# Reading a minibinder interface, side chain by side chain

Our target is a putative structural protein from a viral metagenome.

Target sequence: MDVVKKMIRRHEEYRETVYLDTEEIPTGGWGHAFHVGSKLPMDIWEQIFEYDFNLHADEFCKFKERFHLNTNAARDAALIDMMFCMGASRLRKFVKMITALVLEDYQTAADEILDSDFGRTHKNRAAELAGIMRTGKL

Starting minibinder: MARFSIVASKKATAKDIADAKALLESNGFTVTPEPDPKYPAFRASNEDLPPGEIDEDIVERAAALNVFPLEADDDDDN

Predicted structure:
């Protein structure tokens, strides 16, 4: 079986970037096709989640260092959740929220989470995160 | 042109803020007062730089003075 796996990997050639194959199917890795509606088992999705979480948690650590934030673990969790949703580039545009965070004004930071495109398009999520920001508790 | 609101954290001393103004002025920025009393420091602009442009060395040196340039836009709705 190992000989067959090596042969398949050689023929499929590894590609870390997802691309459209000749039939317009998003494809990556060793020829894995991501058809709309296809399934993968939970343990594979858990590995993808861990990768995505660590990526965005790392982005948050850089964000926190850049602005010398003094947020506690609960407020960090709220910001990591937002970072996961939108990424570092979009989060850095929250100028009024970042200003409030630098000033340790967590009431204003919570209000700015709600008064944003994120707050208007993700109402329930933003309400929960704003509550955590306001209180400093999960 | 490049425009920034310069936010000073609670750790920033009056000397830090004065040094941050000097840092920005020596690097071609015009420093003006922050007109809203809710904001803690000053504004800085540079006609010779594109919007949002600031040398990362300047950002790092400002952070050592407990001040943080944020791209200023009166219509910030993110």
């Amino acid at each position: 079986m190992d000989v067959v796996k090596k042969m398949i990997r050689r023929h499929e050639e590894y590609r870390e970037t997802v691309y459209l194959d000749t039939e317009e199917i998003p494809t990556g890795g060793w020829g894995h096709a991501f058809h709309v509606g296809s399934k993968l088992p939970m343990d594979i999705w858990e590995q993808i989640f861990e990768y995505d979480f660590n990526l965005h948690a790392d982005e948050f650590c850089k964000f926190k260092e850049r602005f010398h934030l003094n947020t506690n673990a609960a407020r960090d969790a709220a910001l990591i959740d937002m970072m996961f949703c939108m990424g570092a580039s979009r989060l850095r545009k929250f100028v009024k929220m970042i200003t409030a965070l630098v000033l340790e004004d967590y009431q204003t930071a919570a209000d700015e989470i709600l008064d944003s495109d994120f707050g208007r398009t993700h109402k329930n999520r933003a309400a929960e995160l704003a509550g955590i920001m306001r209180t400093g508790k999960l | 042109m490049a425009r920034f609101s310069i936010v000073a954290s609670k750790k920033a001393t009056a000397k830090d803020i004065a040094d941050a103004k000097a840092l920005l002025e020596s690097n071609g920025f015009t420093v003006t007062p922050e007109p809203d009393p809710k904001y803690p420091a000053f504004r800085a602009s540079n006609e010779d730089l594109p919007p949002g442009e600031i040398d990362e060395d300047i950002v790092e040196r400002a952070a050592a003075l407990n001040v943080f340039p944020l791209e200023a836009d009166d219509d910030d709705d993110n």

Every structure and binding effect here comes from computation rather than measurement.

## The second helix and the neighboring strands

We begin with K38E/A63R, using the starting design as our template. Binder K38, in a loop, grazes target L103, and A63, on the binder's second helix, grazes target H68.

By prediction, this variant should bind less tightly, so the template stays. E38 has no lasting contact, while R63 lies against target R66 and hydrogen-bonds to the backbone of E65 and R66. Binder K10 loses target E104. Apparently, new hydrogen bonds need not bring a net gain.

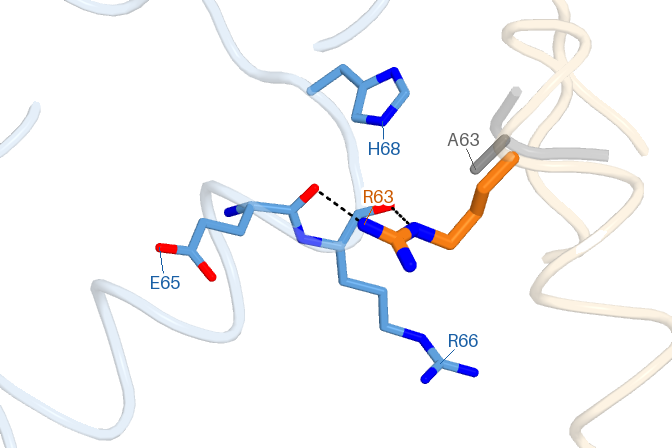
A63R beside target E65, R66 and H68, with the old side chain gray, the new one orange and target residues blue. These views use one predicted model apiece and draw its polar contacts as dashes; the text counts only contacts that most of the models share.

Next comes V7L/E56S/A63D/E71F. On the binder's first strand, V7 nestles against target T99, V102 and L103. Binder E56 forms a salt bridge with target R66, while A63 and E71 brush target H68 and V95, respectively.

With these changes, the modelled binder may well bind far less avidly. It finds no reliable placement. Crowding by leucine or the missing salt bridge could contribute, but we cannot separate the changes.

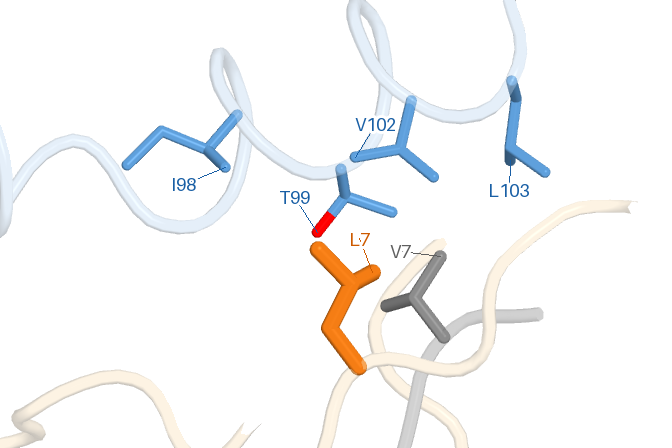
V7L with target I98, T99, V102 and L103.

Now consider I6V/L70I. Binder I6 has no regular partner, whereas L70, on the fourth strand, rests on a largely hydrophobic target patch: F67, V95, I98 and T99.

Predicted affinity is much higher, and this variant becomes the template. I70 keeps target V95, I98 and T99. Binder V59 gains target R66 and E71 gains target K93, although K10 leaves target E104 and F68 leaves target R66. Both new side chains are beta-branched, a shape that suits strands and may steady the binding face. Neither change is tested alone.

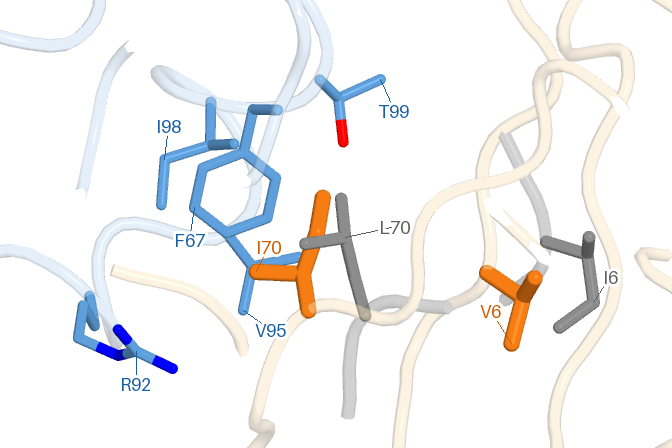
L70I and I6V with target F67, V95, I98 and T99.

On that template we try A63G/F68I. Binder A63 skims target H68, and F68, on the fourth strand, contacts target F67, H68 and V102.

Computationally, the variant binds far less favorably than the template, with no convincing arrangement on the target. Glycine may loosen the helix just as a nearby side chain shrinks, but the blame cannot be assigned to either change.

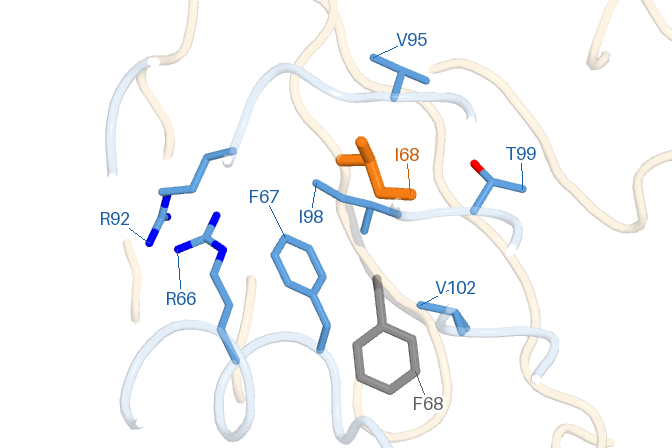
F68I, laid onto the earlier design's pose, near target R66, F67 and V102.

## The tail and the loop after the first strand

D73Q/D77N removes two negative charges from the binder's tail. D73 only just reaches target K93, and D77 has no persistent contact.

The pair is expected to leave affinity about intact, and we keep the template. Q73 still grazes target K93, N77 brushes target K93 and V95, and binder N78 lets go of target K93 and F94. That suggests these tail contacts contribute little.

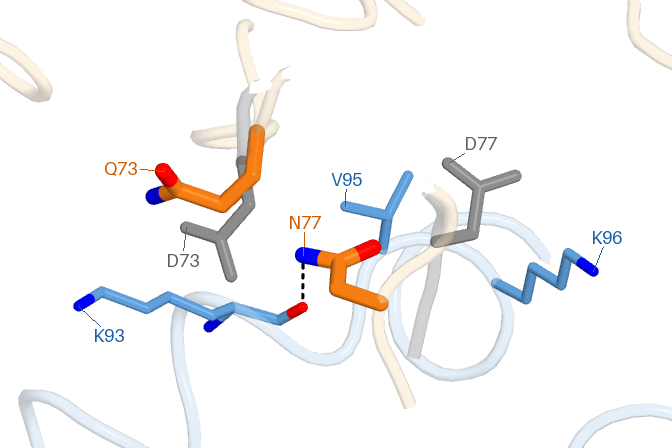
D77N and D73Q with target K93, V95 and K96.

In S9G/D75A, the binder gives up a loop serine that lightly touches target V102 and L103, and a tail aspartate with no steady partner.

The predicted outcome is a complex of much the same stability, so neither change is kept. G9 grazes target V102, and A75 stays unengaged. Binder K10 settles against target L103, while N78 again loses its contacts. Neither original side chain seems essential.

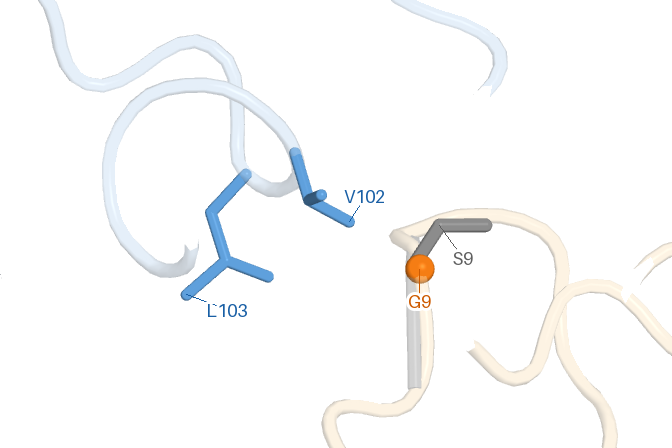
S9G beside target V102 and L103.

What about A8Q/S9N/K10V/E56M? Binder A8 and S9 skim target L103, with S9 also reaching V102. Binder K10 hydrogen-bonds to the backbone of target L103, and E56 pairs with target R66.

This variant should, in the model, bind less tightly than the template. Q8 and N9 make only glancing contacts, V10 trades the hydrogen bond for packing, and M56 disengages. Binder V7 also loses target L103, so a disturbed fit around that leucine is one plausible cost.

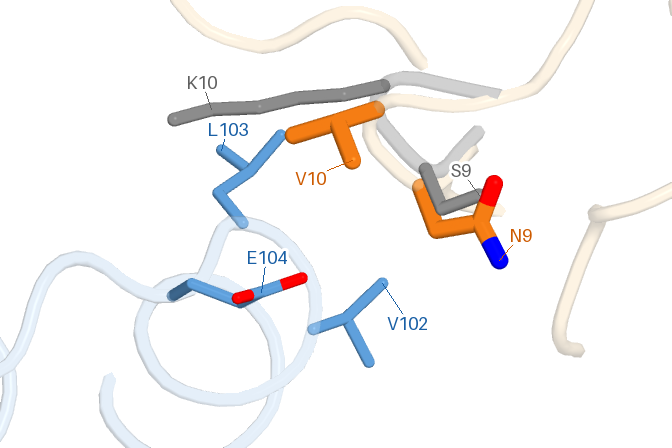
K10V and S9N with target V102, L103 and E104.

## The hydrophobic patch and its charged rim

T32S/F68I/I70L/D77N brings us back to the fourth strand. Binder F68 meets target F67, H68 and V102, and I70 meets target V95, I98 and T99. Binder T32 and D77 have no stable contacts.

With this set, the binder may well bind less avidly, the prediction says. I68 keeps the same partners and L70 adds target F67, yet binder E71 and N78 no longer lie against target K93. Restoring leucine may undo part of the earlier gain, though other changes accompany it.

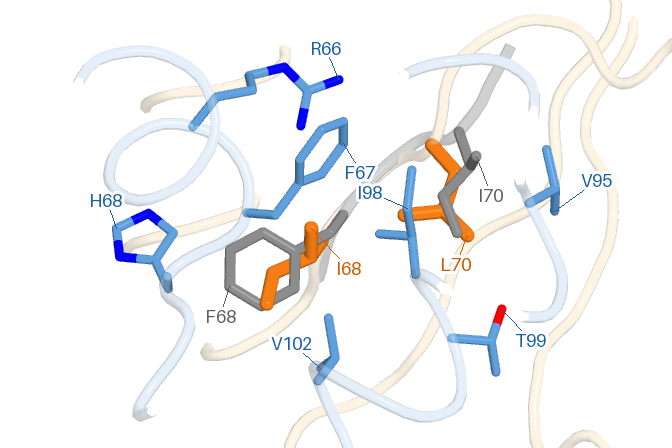
I70L and F68I with target F67, H68, V95, I98, T99 and V102.

Take I70D/E71Y next. Binder I70 sits on target V95, I98 and T99, while its neighbor E71 lies along target K93 and forms a salt bridge with it.

Computed affinity is far lower than the template's, and no dependable complex emerges. Burying an aspartate among hydrophobic side chains is probably costly, because it must shed water without gaining a countercharge. Tyrosine also cannot replace the salt bridge.

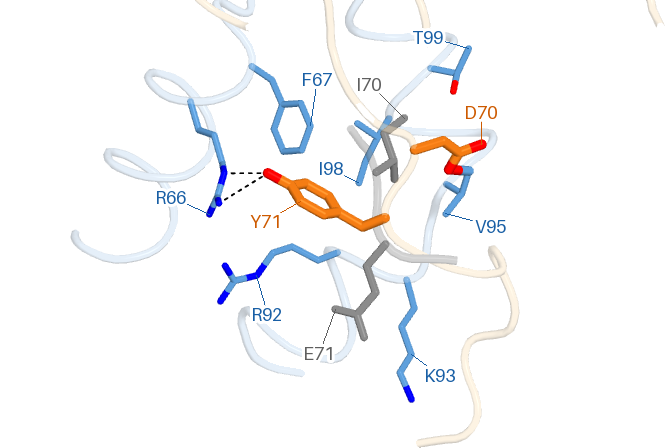
I70D and E71Y with target K93, V95, I98 and T99.

S5G/E56M alters a first-strand serine that brushes target V95, along with the binder glutamate paired with target R66.

Computationally, this variant binds comparably to the template, which we retain. Neither new residue holds a contact, but binder Y39 gains target K96 and I70 gains target F67. The E56 salt bridge therefore looks dispensable, or at least readily compensated.

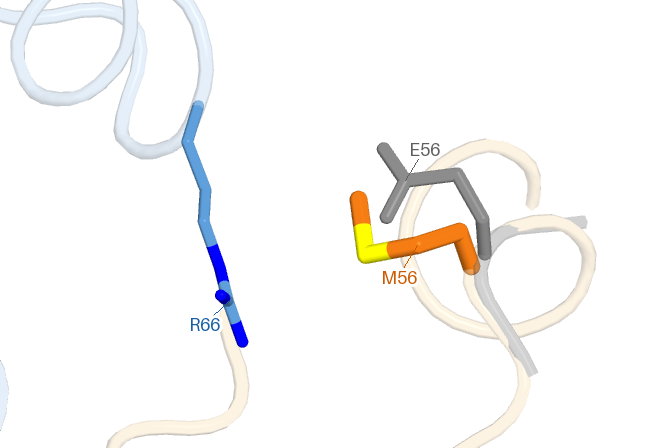
E56M beside target R66.

In V59R/I70T/E71I/N78Y, every changed position starts in contact. Binder V59 leans on target R66, I70 covers target V95, I98 and T99, E71 pairs with target K93, and N78 touches target K93 and F94.

The modelled outcome is a strongly destabilized complex. R59 puts a positive charge beside target R66, T70 loses target T99, and I71 forfeits the salt bridge. Y78 spreads over target F94, V95 and K96, with a hydrogen bond to the K96 backbone, but that probably cannot offset repulsion and a more polar center.

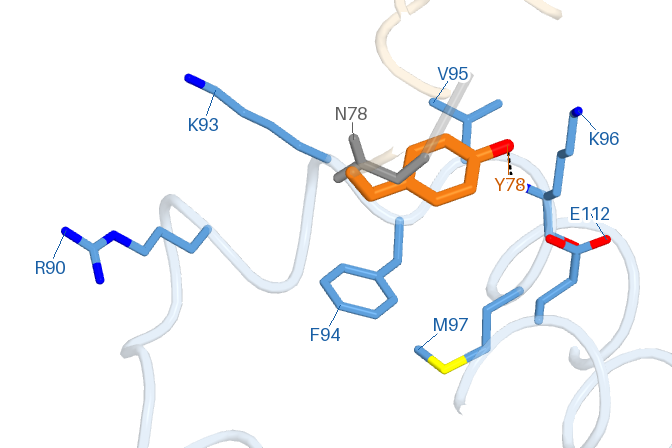
N78Y with target K93, F94, V95 and K96.

## Across the first and fourth strands

We turn to S5R/F68I/A72L/D77N. Binder S5 and A72 both graze target V95, F68 contacts target F67, H68 and V102, and binder D77 is unengaged.

This variant should bind more tightly, by prediction, and it becomes the template. R5 hydrogen-bonds to target T99, L72 rests on target V95, I68 retains its partners, and N77 stays free. Binder K10, A63 and I70 gain target E104, H68 and F67, respectively, while packing against target K93 is lost. Since F68I and D77N also appear in poorer variants, the longer reach of R5 and L72 is an attractive explanation, though neither is isolated.

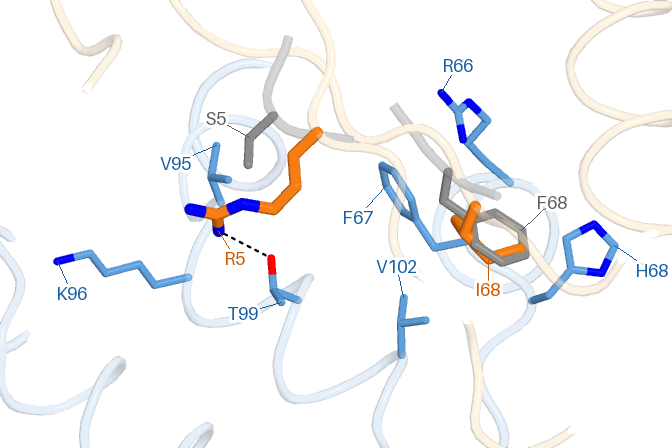
F68I and S5R with target F67, H68, V95, T99 and V102.

From here we try F4M/R5K/P40Y/I70N. Binder F4 skims target R66, R5 bonds to target T99, and P40 rests on target L103. Binder I70 now spans target F67, V95, I98 and T99.

With these changes, the computed binder may well bind far less avidly. No trustworthy pose remains to inspect. A polar amide facing the hydrophobic patch is a likely liability, although the shorter lysine or bulky tyrosine could also matter.

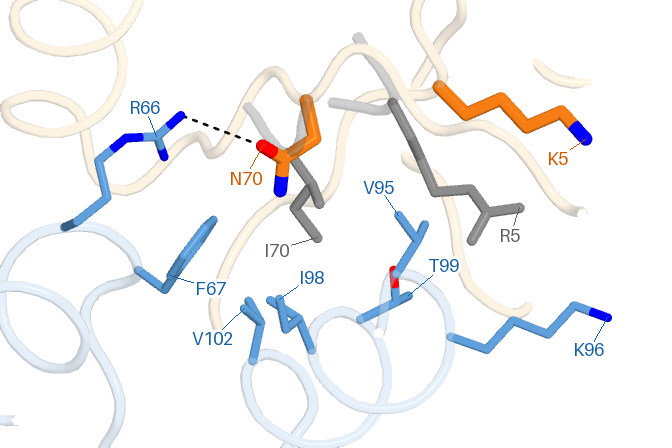
I70N and R5K with target F67, V95, I98 and T99.

Next is A20V/I68F/I70L/E71P. Binder A20, on the first helix, has no regular target contact. I68 touches target F67, H68 and V102, I70 covers the hydrophobic patch, and E71 now forms salt bridges with target R66 and R92.

Predicted affinity is much lower. V20 stays unengaged, and F68 and L70 keep the existing partners, but P71 merely grazes target V95. Binder P69 also loses its backbone hydrogen bond to target R66. Proline removes the charge and may distort the strand as well.

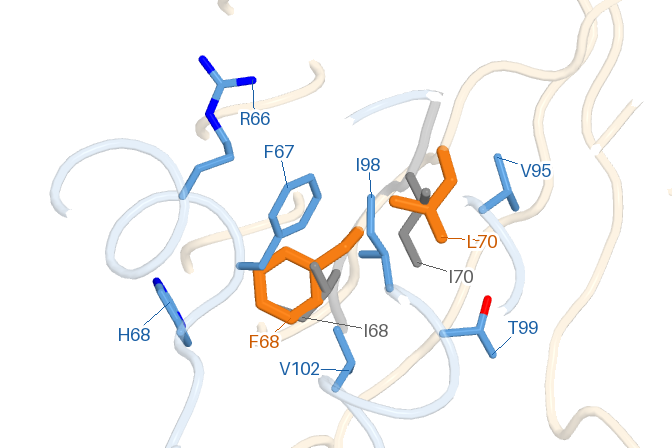
I70L and I68F with target R66, F67, H68, V95 and I98.

F4L/R5D/P69D/E71G touches several polar links. Binder F4 brushes target R66, P69 makes its backbone hydrogen bond to that arginine, R5 bonds to target T99, and E71 bridges target R66 and R92.

Computationally, binding is far less favorable than with the template. D69 keeps the backbone bond and adds a salt bridge to target R66, but L4 and D5 disengage and G71 hardly reaches the arginines. The binder shifts, pulling I70 off target V95 and I98. The new charge pair seems a poor exchange for these losses.

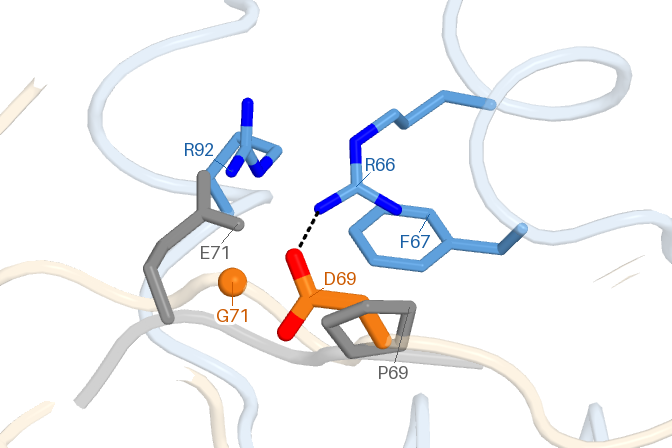
E71G and P69D with target R66, F67 and R92.

Now take F4R/K10Y/I68L/I70K. Binder F4 grazes target R66 and K10 lies against target E104, while I68 and I70 together cover target F67, H68, V95, I98, T99 and V102.

These changes are expected to lower affinity sharply, and the variant has no credible docked position. Lysine at binder position 70 would bring charge onto the hydrophobic patch, a likely problem that echoes aspartate there, though neither is tested alone.

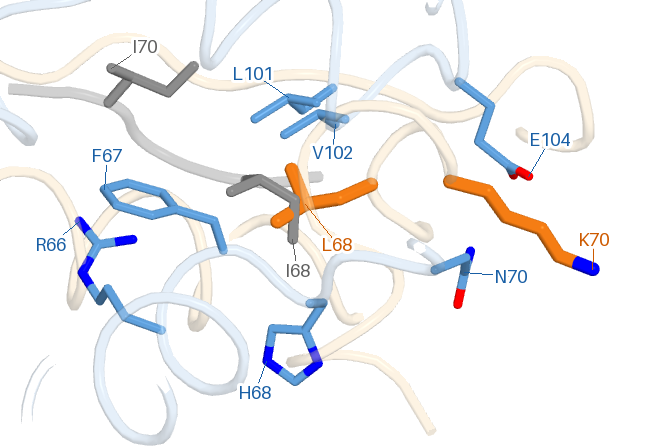
I70K and I68L, laid onto the earlier design's pose, near target F67, H68 and V102.

Consider P40R/I68F/I70L/E71P. The binder's loop residue P40 sits against target L103, its I68 and I70 cover the surface around target F67, and its E71 pairs with target R66 and R92.

The predicted outcome is a less stable complex, in a shifted pose. R40 only skims target L103, F68 keeps its partners, L70 holds just target I98 and T99, and P71 meets target V95. Binder E56 regains target R66, but R5 loses its bond to target T99. Losing the E71 salt bridges probably hurts again. The contacts do not explain why the drop is milder than with A20V/I68F/I70L/E71P.

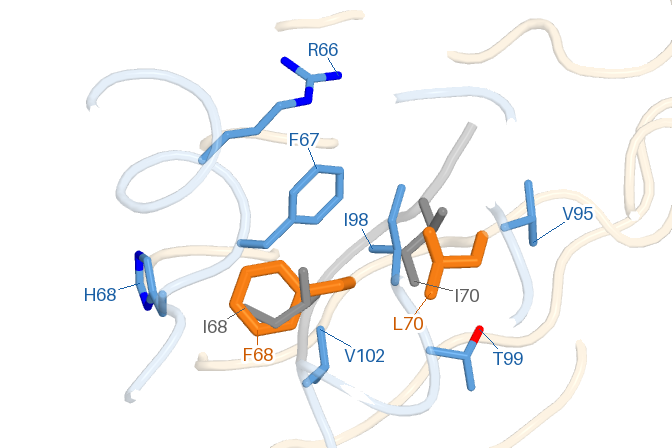
I70L and I68F with target F67, H68, I98, T99 and V102.

## The whole interface

The best design combines I6V/L70I with S5R/F68I/A72L/D77N. It has a confidently modelled interface and is predicted to bind far better than the starting minibinder.

Final sequence: MARFRVVASKKATAKDIADAKALLESNGFTVTPEPDPKYPAFRASNEDLPPGEIDEDIVERAAALNVIPIELDDDDNN

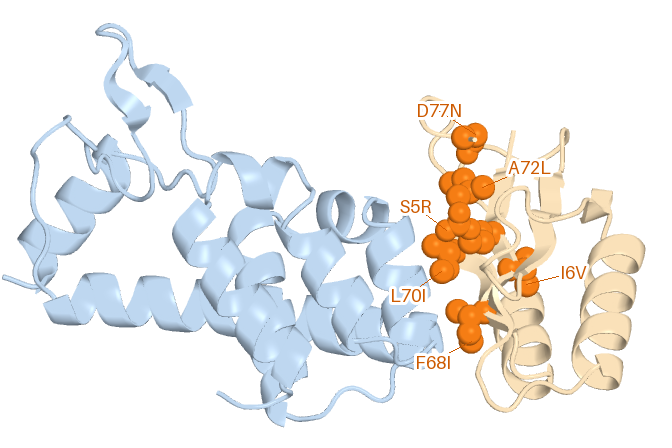
The final complex, with the target pale blue, the binder pale orange and side chains that differ from the start as orange spheres.

So what does this target want? The predictions favor a hydrophobic center, with isoleucine at binder position 70 against target F67, V95, I98 and T99. Binder position 68 accommodates isoleucine or phenylalanine, depending on the accompanying changes. Around them, binder V7, Y39, P40 and L72 cover the target helix from V95 to L103, while binder V59 and A63 offer small nonpolar side chains to target R66 and H68.

At the rim, the favored design has a long hydrogen-bond donor at position 5 for target T99, a backbone hydrogen bond from position 69 to target R66, and glutamate at position 71 for target R66 and R92. The binder's tail, S9 and E56 appear more forgiving.

The predictions disfavor variants with polar or charged residues at position 70, no glutamate at 71, a positive charge facing target R66, or glycine or proline newly placed in the second helix or fourth strand. Because those changes come in groups, these are trends. Extra contacts at the edge do not seem to make up for a disturbed center.